Designing a minibinder for a bacterial nucleotidyltransferase domain protein

The target is a bacterial polymerase beta nucleotidyltransferase domain-containing protein.

Target sequence: MTPETCGLSQSVIDRICAVFANCPTVERALLYGSRAKGNYHHGSDIDLALEGRGLDETQLLALETQLDDLLLPYCIDLSRLAGIQDEALRDHIRRVGRVFYETQSILPSPLAGPDLSPSDVVGNPPHPSRRSISRP

Starting binder sequence: QTLEEVLNEAKAIYREFIRERLKEFSDASDAVYEFYRLIRRVINSSSLSPLDKRRAKQIALDKFGKKIREEMARRNQ

Predicted complex (target, then binder):
């Protein structure tokens, strides 16, 4: 997110993003509303729609408190994008929304393939070396 | 205040919005966003718990946002 496109200084942006970075379930934050459309004024709200698997309303409440503690001269409205059911508002956010924050998180593979092996390998292999890595 | 009482206030705001302000808008998404801003102020000023404030916003937006879209479509025929 660049400061000149939303009317917020880089310092303000960085401080808000640092709050999100400390919450691993926040995968992305989209700016919408007047600051995303470019018709904001100095006191316009900062409207943010958050995305993330595992992000719930309790975490949003905690994030609101942490953002309030920054004592910024802005009202910040947080919503979970998945919790917004109104079609027009969702379409507005998808059309005009701008990425404000995005985590670098990577999805873990949920399946460990069956590795080898009989790891134990059938027993006494003719192999000369016996790295018993079954430890593991 | 109960969640029902706050939602009834949002309904009153919706009725006034349709009657007095909907003609200001040519785009449903702009109208719904402005309505959402109005109900946020009322809900946030309520005595509801923080969680119930968030629930009230979601319920009111979903219900009345749909009605705003429908009314705009009807008037633009």
């Amino acid at each position: 997110m660049t400061p000149e496109t939303c009317g917020l200084s880089q310092s303000v942006i960085d401080r808000i993003c640092a709050v999100f970075a400390n919450c691993p379930t926040v995968e992305r934050a989209l700016l919408y509303g007047s600051r995303a459309k470019g018709n904001y004024h100095h006191g316009s709200d900062i409207d943010l729609a958050l995305e993330g698997r595992g992000l719930d309303e309790t975490q949003l409440l905690a994030l609101e408190t942490q953002l309030d503690d920054l004592l910024l001269p802005y009202c910040i409205d947080l919503s979970r994008l998945a919790g917004i059911q109104d079609e027009a508002l969702r379409d507005h956010i998808r059309r005009v929304g701008r990425v404000f924050y995005e985590t670098q998180s990577i999805l873990p593979s949920p399946l460990a393939g069956p590795d080898l092996s009989p790891s134990d390998v059938v027993g006494n292999p003719p192999h000369p070396s016996r790295r018993s890595i079954s430890r593991p | 205040q109960t969640l029902e009482e706050v939602l009834n206030e949002a309904k009153a705001i919706y009725r006034e919005f349709i009657r007095e302000r909907l003609k200001e808008f040519s785009d449903a998404s702009d109208a719904v966003y402005e309505f959402y801003r109005l109900i946020r102020r009322v809900i946030n000023s309520s005595s509801l718990s923080p969680l119930d404030k968030r629930r009230a916003k979601q319920i009111a937006l979903d219900k009345f946002g749909k009605k705003i879209r429908e009314e705009m479509a009807r008037r633009n025929q």

All structures and binding effects here are computed predictions, and experiments might show otherwise.

Would swapping the binder's Arg40 to Asn and Leu61 to Met be expected to raise or lower binding? Lower it, most likely. Arg40, in the second helix, forms salt bridges with target Asp45, Asp47 and Asp77, while Leu61, in the third, rests against target Asp86 and Leu89. The mutant cannot be placed reliably on the target. Losing the positive charge is a plausible cause, though either swap could contribute.

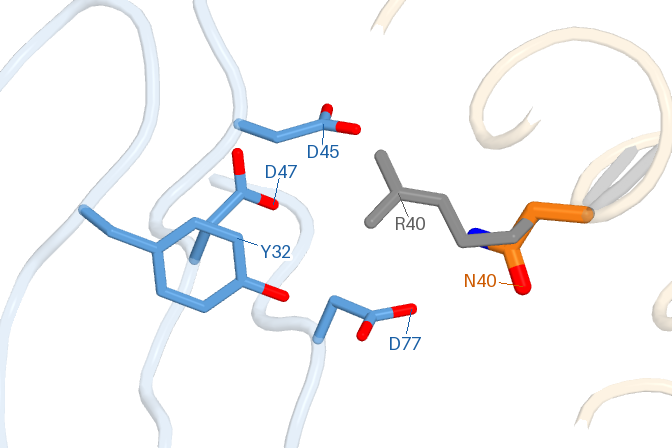
Arg40 to Asn is overlaid on the earlier design's pose, with the old side chain gray, the new one orange, and target Tyr32, Asp45, Asp47 and Asp77 blue. Each close-up shows one of several predicted models, with close polar atoms joined by dashes; the discussion ignores those that don't recur across predictions.

Should I expect binder Arg40 to Glu to leave binding intact, or change it? Change it, for the worse, the prediction says. No dependable bound structure emerges. Glutamate would bring a negative charge to the target aspartates that arginine pairs with. Together with the asparagine mutant, this suggests that the acidic patch needs a positive partner.

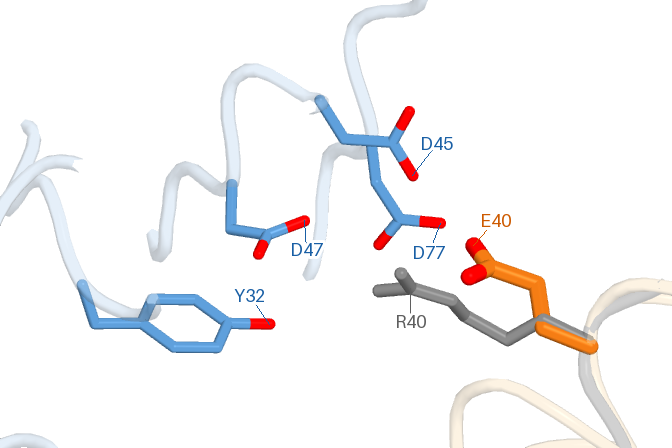
Arg40 to Glu is overlaid on the earlier pose beside target Tyr32, Asp45, Asp47 and Asp77.

How do binder Ser29 to Ile and Pro50 to Tyr look for binding? Poor; predicted binding deteriorates. Ser29, in the second helix, lies against target Ala88 and His92 and hydrogen bonds to target Arg95. Pro50, in the third, only grazes target Leu61. Both replacements add bulk, but the mutant's placement is uncertain, and the contacts do not reveal which swap matters.

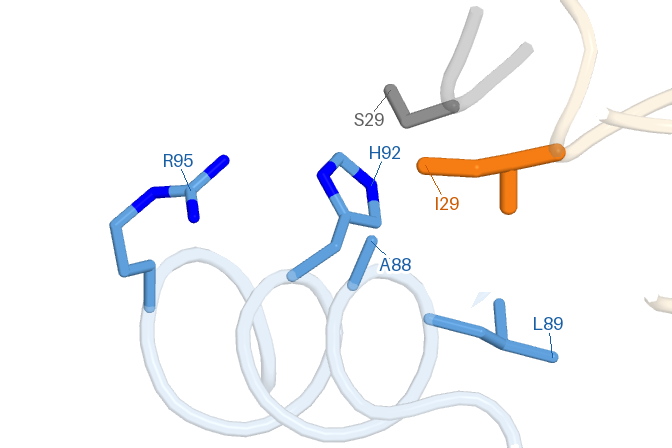
Ser29 to Ile is shown with target Ala88, Leu89, His92 and Arg95.

What impact do Asp62 to Asn and Gly65 to Asn, both in the binder's third helix, have? Predicted binding strength decreases. Asp62 sits against target Gln85, and Gly65 just brushes target Asp86. One swap removes a charge, and the other adds a side chain that might crowd this target loop. Without a trustworthy structure for the mutant, either explanation remains open.

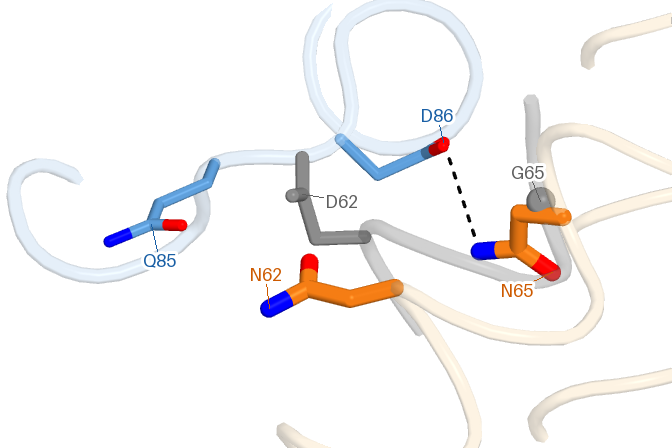
Gly65 to Asn and Asp62 to Asn appear beside target Gln85 and Asp86.

Would Val32 to His and Tyr36 to Thr, in the binder's second helix, be expected to raise or lower binding? Lower it, most likely. Val32 touches target Ala88, while Tyr36 hydrogen bonds to target Ser79 and leans on target Leu89. The mutant has no clear binding position. Histidine is more polar than valine, and threonine probably cannot reach as far as tyrosine, so both could be costly.

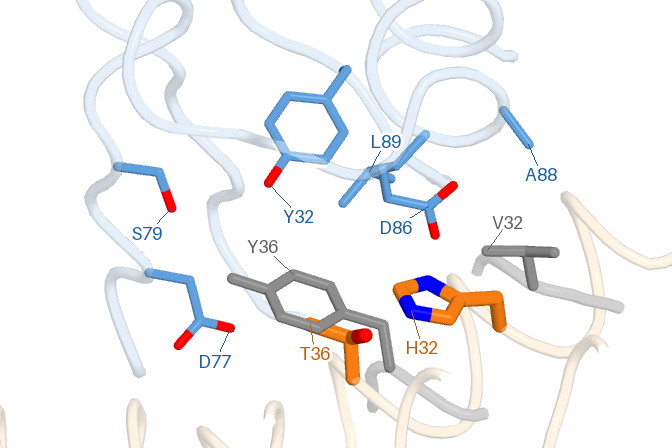
Tyr36 to Thr and Val32 to His are shown with target residues including Ser79, Ala88 and Leu89.

Should I expect binder Tyr36 to Ser and Gly65 to His to preserve binding, or change it? Change it, for the worse, by prediction. Serine keeps a hydroxyl but lacks the ring that carries it to target Ser79 and meets target Leu89. Histidine adds bulk near target Asp86. Lost reach or crowding could explain the result, but the new contacts cannot be determined.

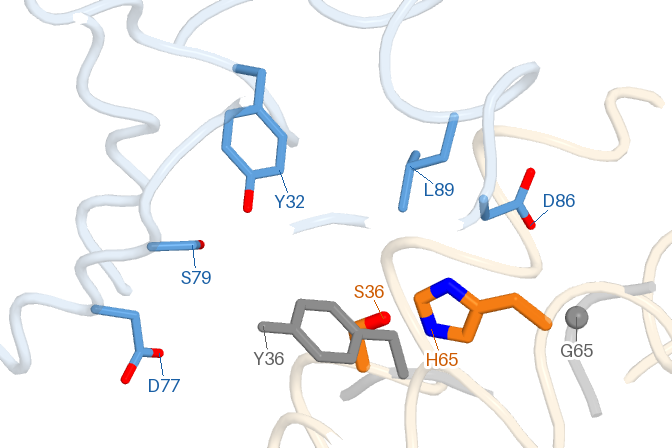
Tyr36 to Ser and Gly65 to His appear with target residues including Ser79, Asp86 and Leu89.

How does binder Leu61 to Phe look on its own? Poor; modelled binding deteriorates. Leucine fits against target Asp86 and Leu89, whereas the mutant finds no convincing fit. Both side chains are hydrophobic, so shape is the likelier issue: a broad, rigid ring may not suit the space that a branched leucine fills.

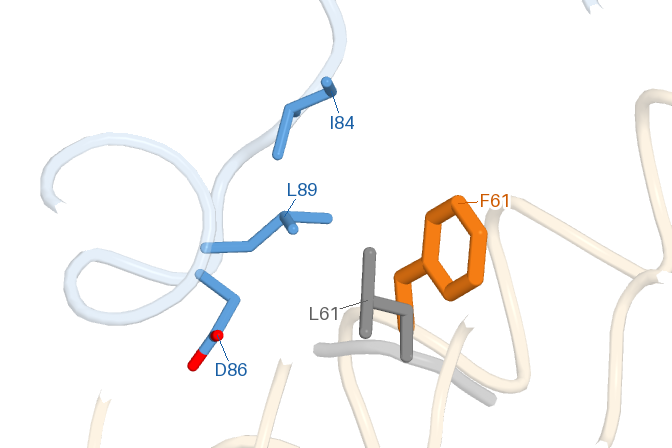
Leu61 to Phe is shown beside target Ile84, Asp86 and Leu89.

What is the impact of Tyr33 to Leu, in the binder's second helix? Computed binding strength decreases. Tyr33 nestles against target Tyr32, Gly33, Asp47 and Leu89 and hydrogen bonds to that aspartate. The mutant's bound arrangement is unresolved. Leucine offers neither a flat ring nor a hydroxyl, which suggests that hydrophobicity alone is insufficient here.

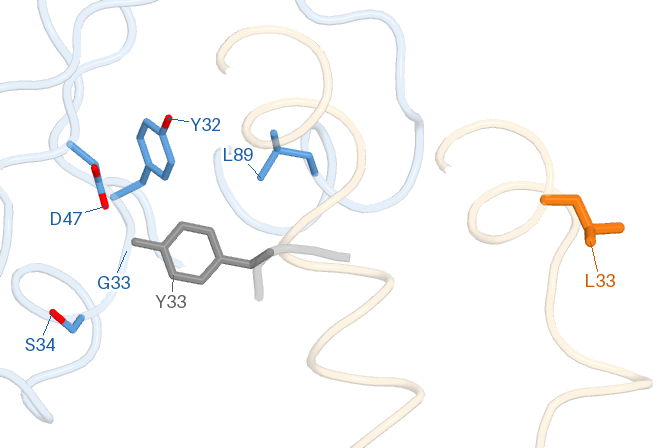
Tyr33 to Leu is overlaid on the earlier pose with target Tyr32, Gly33, Ser34, Asp47 and Leu89.

Would binder Pro50 to Tyr and Arg54 to Gln be expected to raise or lower binding? Lower it, most likely. Arg54, in the third helix, forms salt bridges with target Glu57 and Glu64, lies along target Leu60 and Leu61, and hydrogen bonds to the backbone of target Leu78. Pro50 hardly meets the target. The mutant cannot be positioned with confidence. The shorter, neutral glutamine is a natural suspect, though its effect is not isolated.

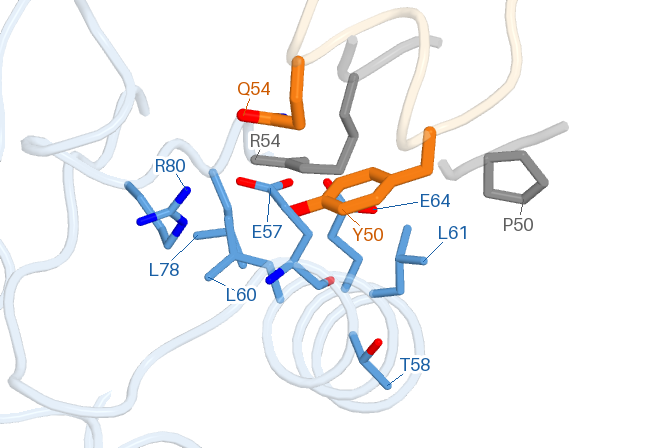
Arg54 to Gln and Pro50 to Tyr are overlaid on the earlier pose near target Glu57, Leu60, Leu61, Glu64 and Leu78.

Should I expect binder Arg54 to Phe and Arg69 to Lys to leave binding intact, or change it? Change it, for the worse, in the prediction, so the starting binder remains the best design so far. Phenylalanine cannot replace the salt bridges of Arg54. Arg69, further along the third helix, pairs with target Asp86 and touches target Ala88; lysine keeps its charge with less reach. No reliable complex shows which change matters more.

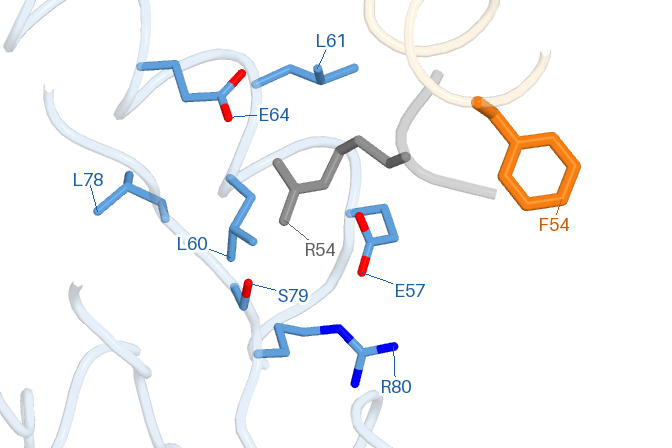
Arg54 to Phe is overlaid on the earlier pose near target Glu57, Leu60, Leu61, Glu64 and Leu78.

How do Ile13 to Thr, in the binder's first helix, and Ser45 to Ala, in its second, look for binding? Very promising: predicted binding improves greatly, and both swaps are carried forward. Neither position contacts the target steadily before or after, and binder Gln58 loses its hydrogen bond to target Glu57, so the contacts do not explain the gain. Alanine favors helices more than serine does, making an effect on the fold conceivable, but neither swap can be credited alone.

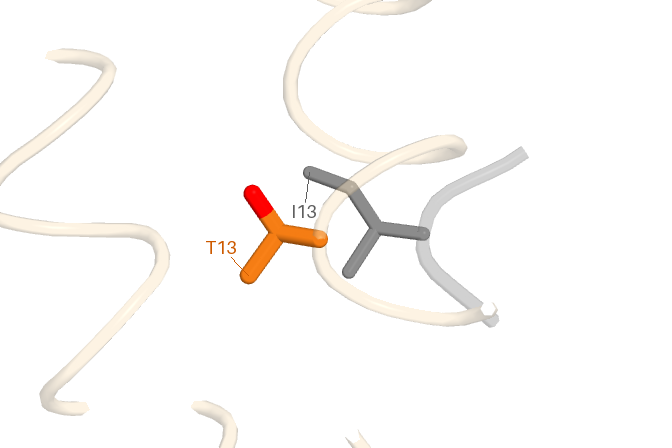
Ile13 to Thr is shown with no target residue close enough to draw.

What impact do binder Tyr36 to Ser and Leu61 to Phe have on this new best design so far? Predicted binding strength decreases sharply. Both original residues rest on target Leu89, with Tyr36 also hydrogen bonding to target Ser79 and Leu61 touching target Asp86. The mutant has no well-defined placement. Phenylalanine was already unfavorable alone, so the share due to serine is unknown.

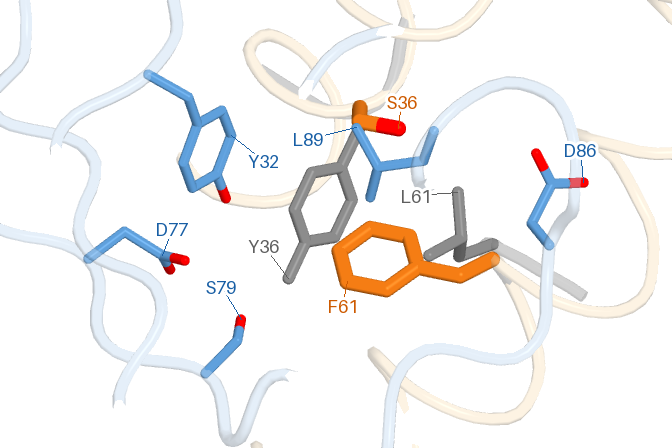
Tyr36 to Ser and Leu61 to Phe are overlaid on the earlier pose near target Ser79, Asp86 and Leu89.

Relative to the best design so far, would binder Ser29 to Tyr be expected to raise or lower binding? Raise it, most likely, and the swap is kept. Serine here touches target Ala88, Asp91 and His92 and hydrogen bonds to target Arg95. Tyrosine instead lies against target Leu89 and His92, where its ring may cover the helix surface better.

Its neighbors adjust too. Binder Tyr33 gains a hydrogen bond to target His92, and binder Asp30 and Asp62 settle against target Lys37 and Gln85, respectively. Binder Asp27 and Asp30 lose salt bridges to target Arg95, and binder Val32 leaves target Ala88. The links to Arg95 therefore appear dispensable.

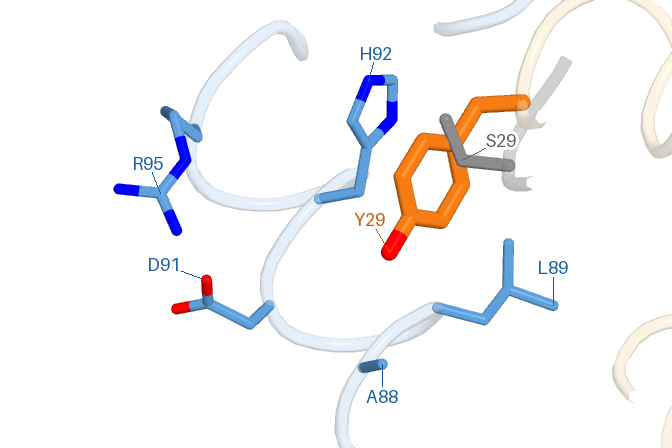
Ser29 to Tyr is shown with target Ala88, Leu89, Asp91, His92 and Arg95.

Should I expect binder Arg54 to Thr to leave binding intact, or change it? Change it, much for the worse, according to the prediction. No credible bound arrangement remains. Threonine has no charge to offer target Glu57 and Glu64, and is probably too short to reach target Leu60, Leu61 and the Leu78 backbone. This lone swap gives the clearest evidence that the arginine matters.

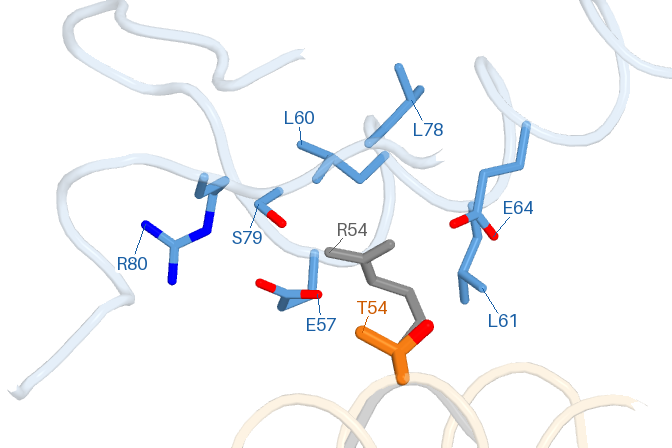
Arg54 to Thr is overlaid on the earlier pose near target Glu57, Leu60, Leu61, Glu64 and Leu78.

How do Leu51 to Tyr and Arg54 to Phe, in the binder's third helix, look for binding? Very poor; predicted binding deteriorates greatly, and neither is kept. Leu51 only skims target Leu61, while Arg54 engages both the target's leucines and its glutamates. The new contacts are uncertain, but aromatic bulk seems a poor substitute for arginine's combination of length and charge.

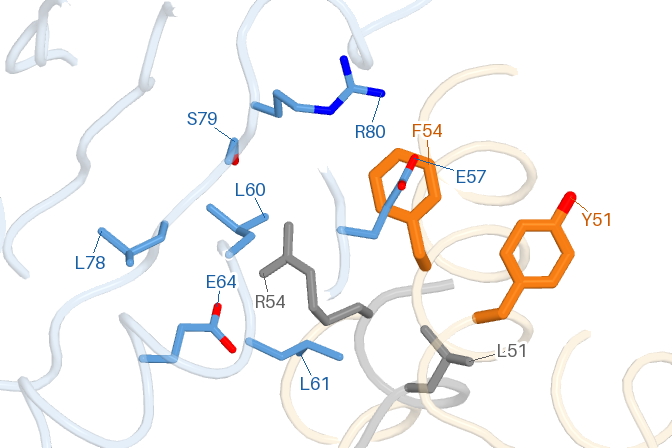
Arg54 to Phe and Leu51 to Tyr appear near target Glu57, Leu60, Leu61, Glu64 and Leu78.

What is the impact of Lys11 to Phe, in the binder's first helix, and Asp52 to Glu, in its third? Predicted binding strength increases, and both are kept. Neither position has a steady target contact before or after. Elsewhere, binder Lys57 gains a salt bridge to target Asp77 and binder Leu61 meets target Ile84, while binder Arg41 loses its salt bridge to target Asp45. The benefit seems indirect, perhaps through a shift in how the helices sit, and cannot be assigned to either swap.

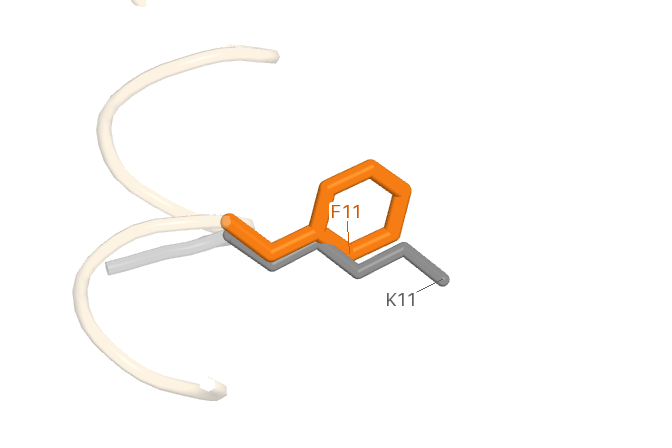
Lys11 to Phe is shown with no target residue near enough to draw.

That mutant is the best design overall, predicted to bind far better than the start. It carries Lys11 to Phe, Ile13 to Thr, Ser29 to Tyr, Ser45 to Ala and Asp52 to Glu.

Final binder sequence: QTLEEVLNEAFATYREFIRERLKEFSDAYDAVYEFYRLIRRVINASSLSPLEKRRAKQIALDKFGKKIREEMARRNQ

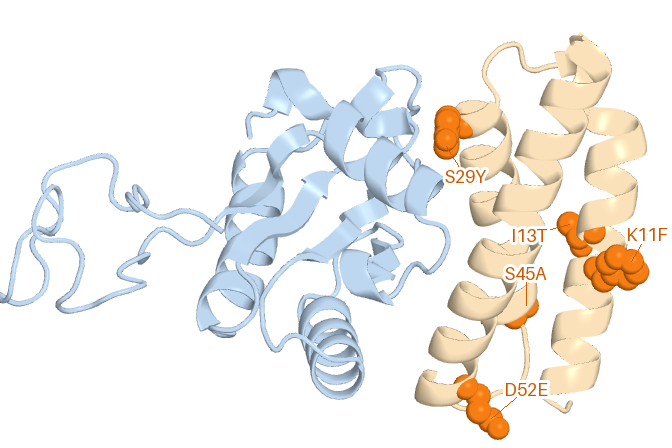
The final complex shows the target in pale blue and the binder in pale orange, with side chains that differ from the start as orange spheres.

What does this target want from a binder? The predictions favor long, positive side chains facing its acidic patches: binder Arg40 at target Asp45, Asp47 and Asp77, and binder Arg54 at target Glu57 and Glu64. Binder Lys57 and Arg69 add salt bridges to target Asp77 and Asp86, respectively.

They also favor aromatic and aliphatic side chains around target Leu89. Binder Tyr29 and Tyr33 cover it along with target His92, while binder Val32 and Leu61 supply compact hydrophobic contact. Binder Asp62 hydrogen bonds to the backbone of target Gln85 nearby. Positions away from the interface deserve attention too, since the largest predicted gain comes from a pair with no steady target contact.

The predictions argue against removing the positive charge at binder position 40 or 54, replacing Tyr33 with leucine, or enlarging Leu61 to phenylalanine. Shortening binder Tyr36 and adding bulk at Pro50 or Gly65 also look unfavorable, though less certainly, because those swaps only appear alongside others.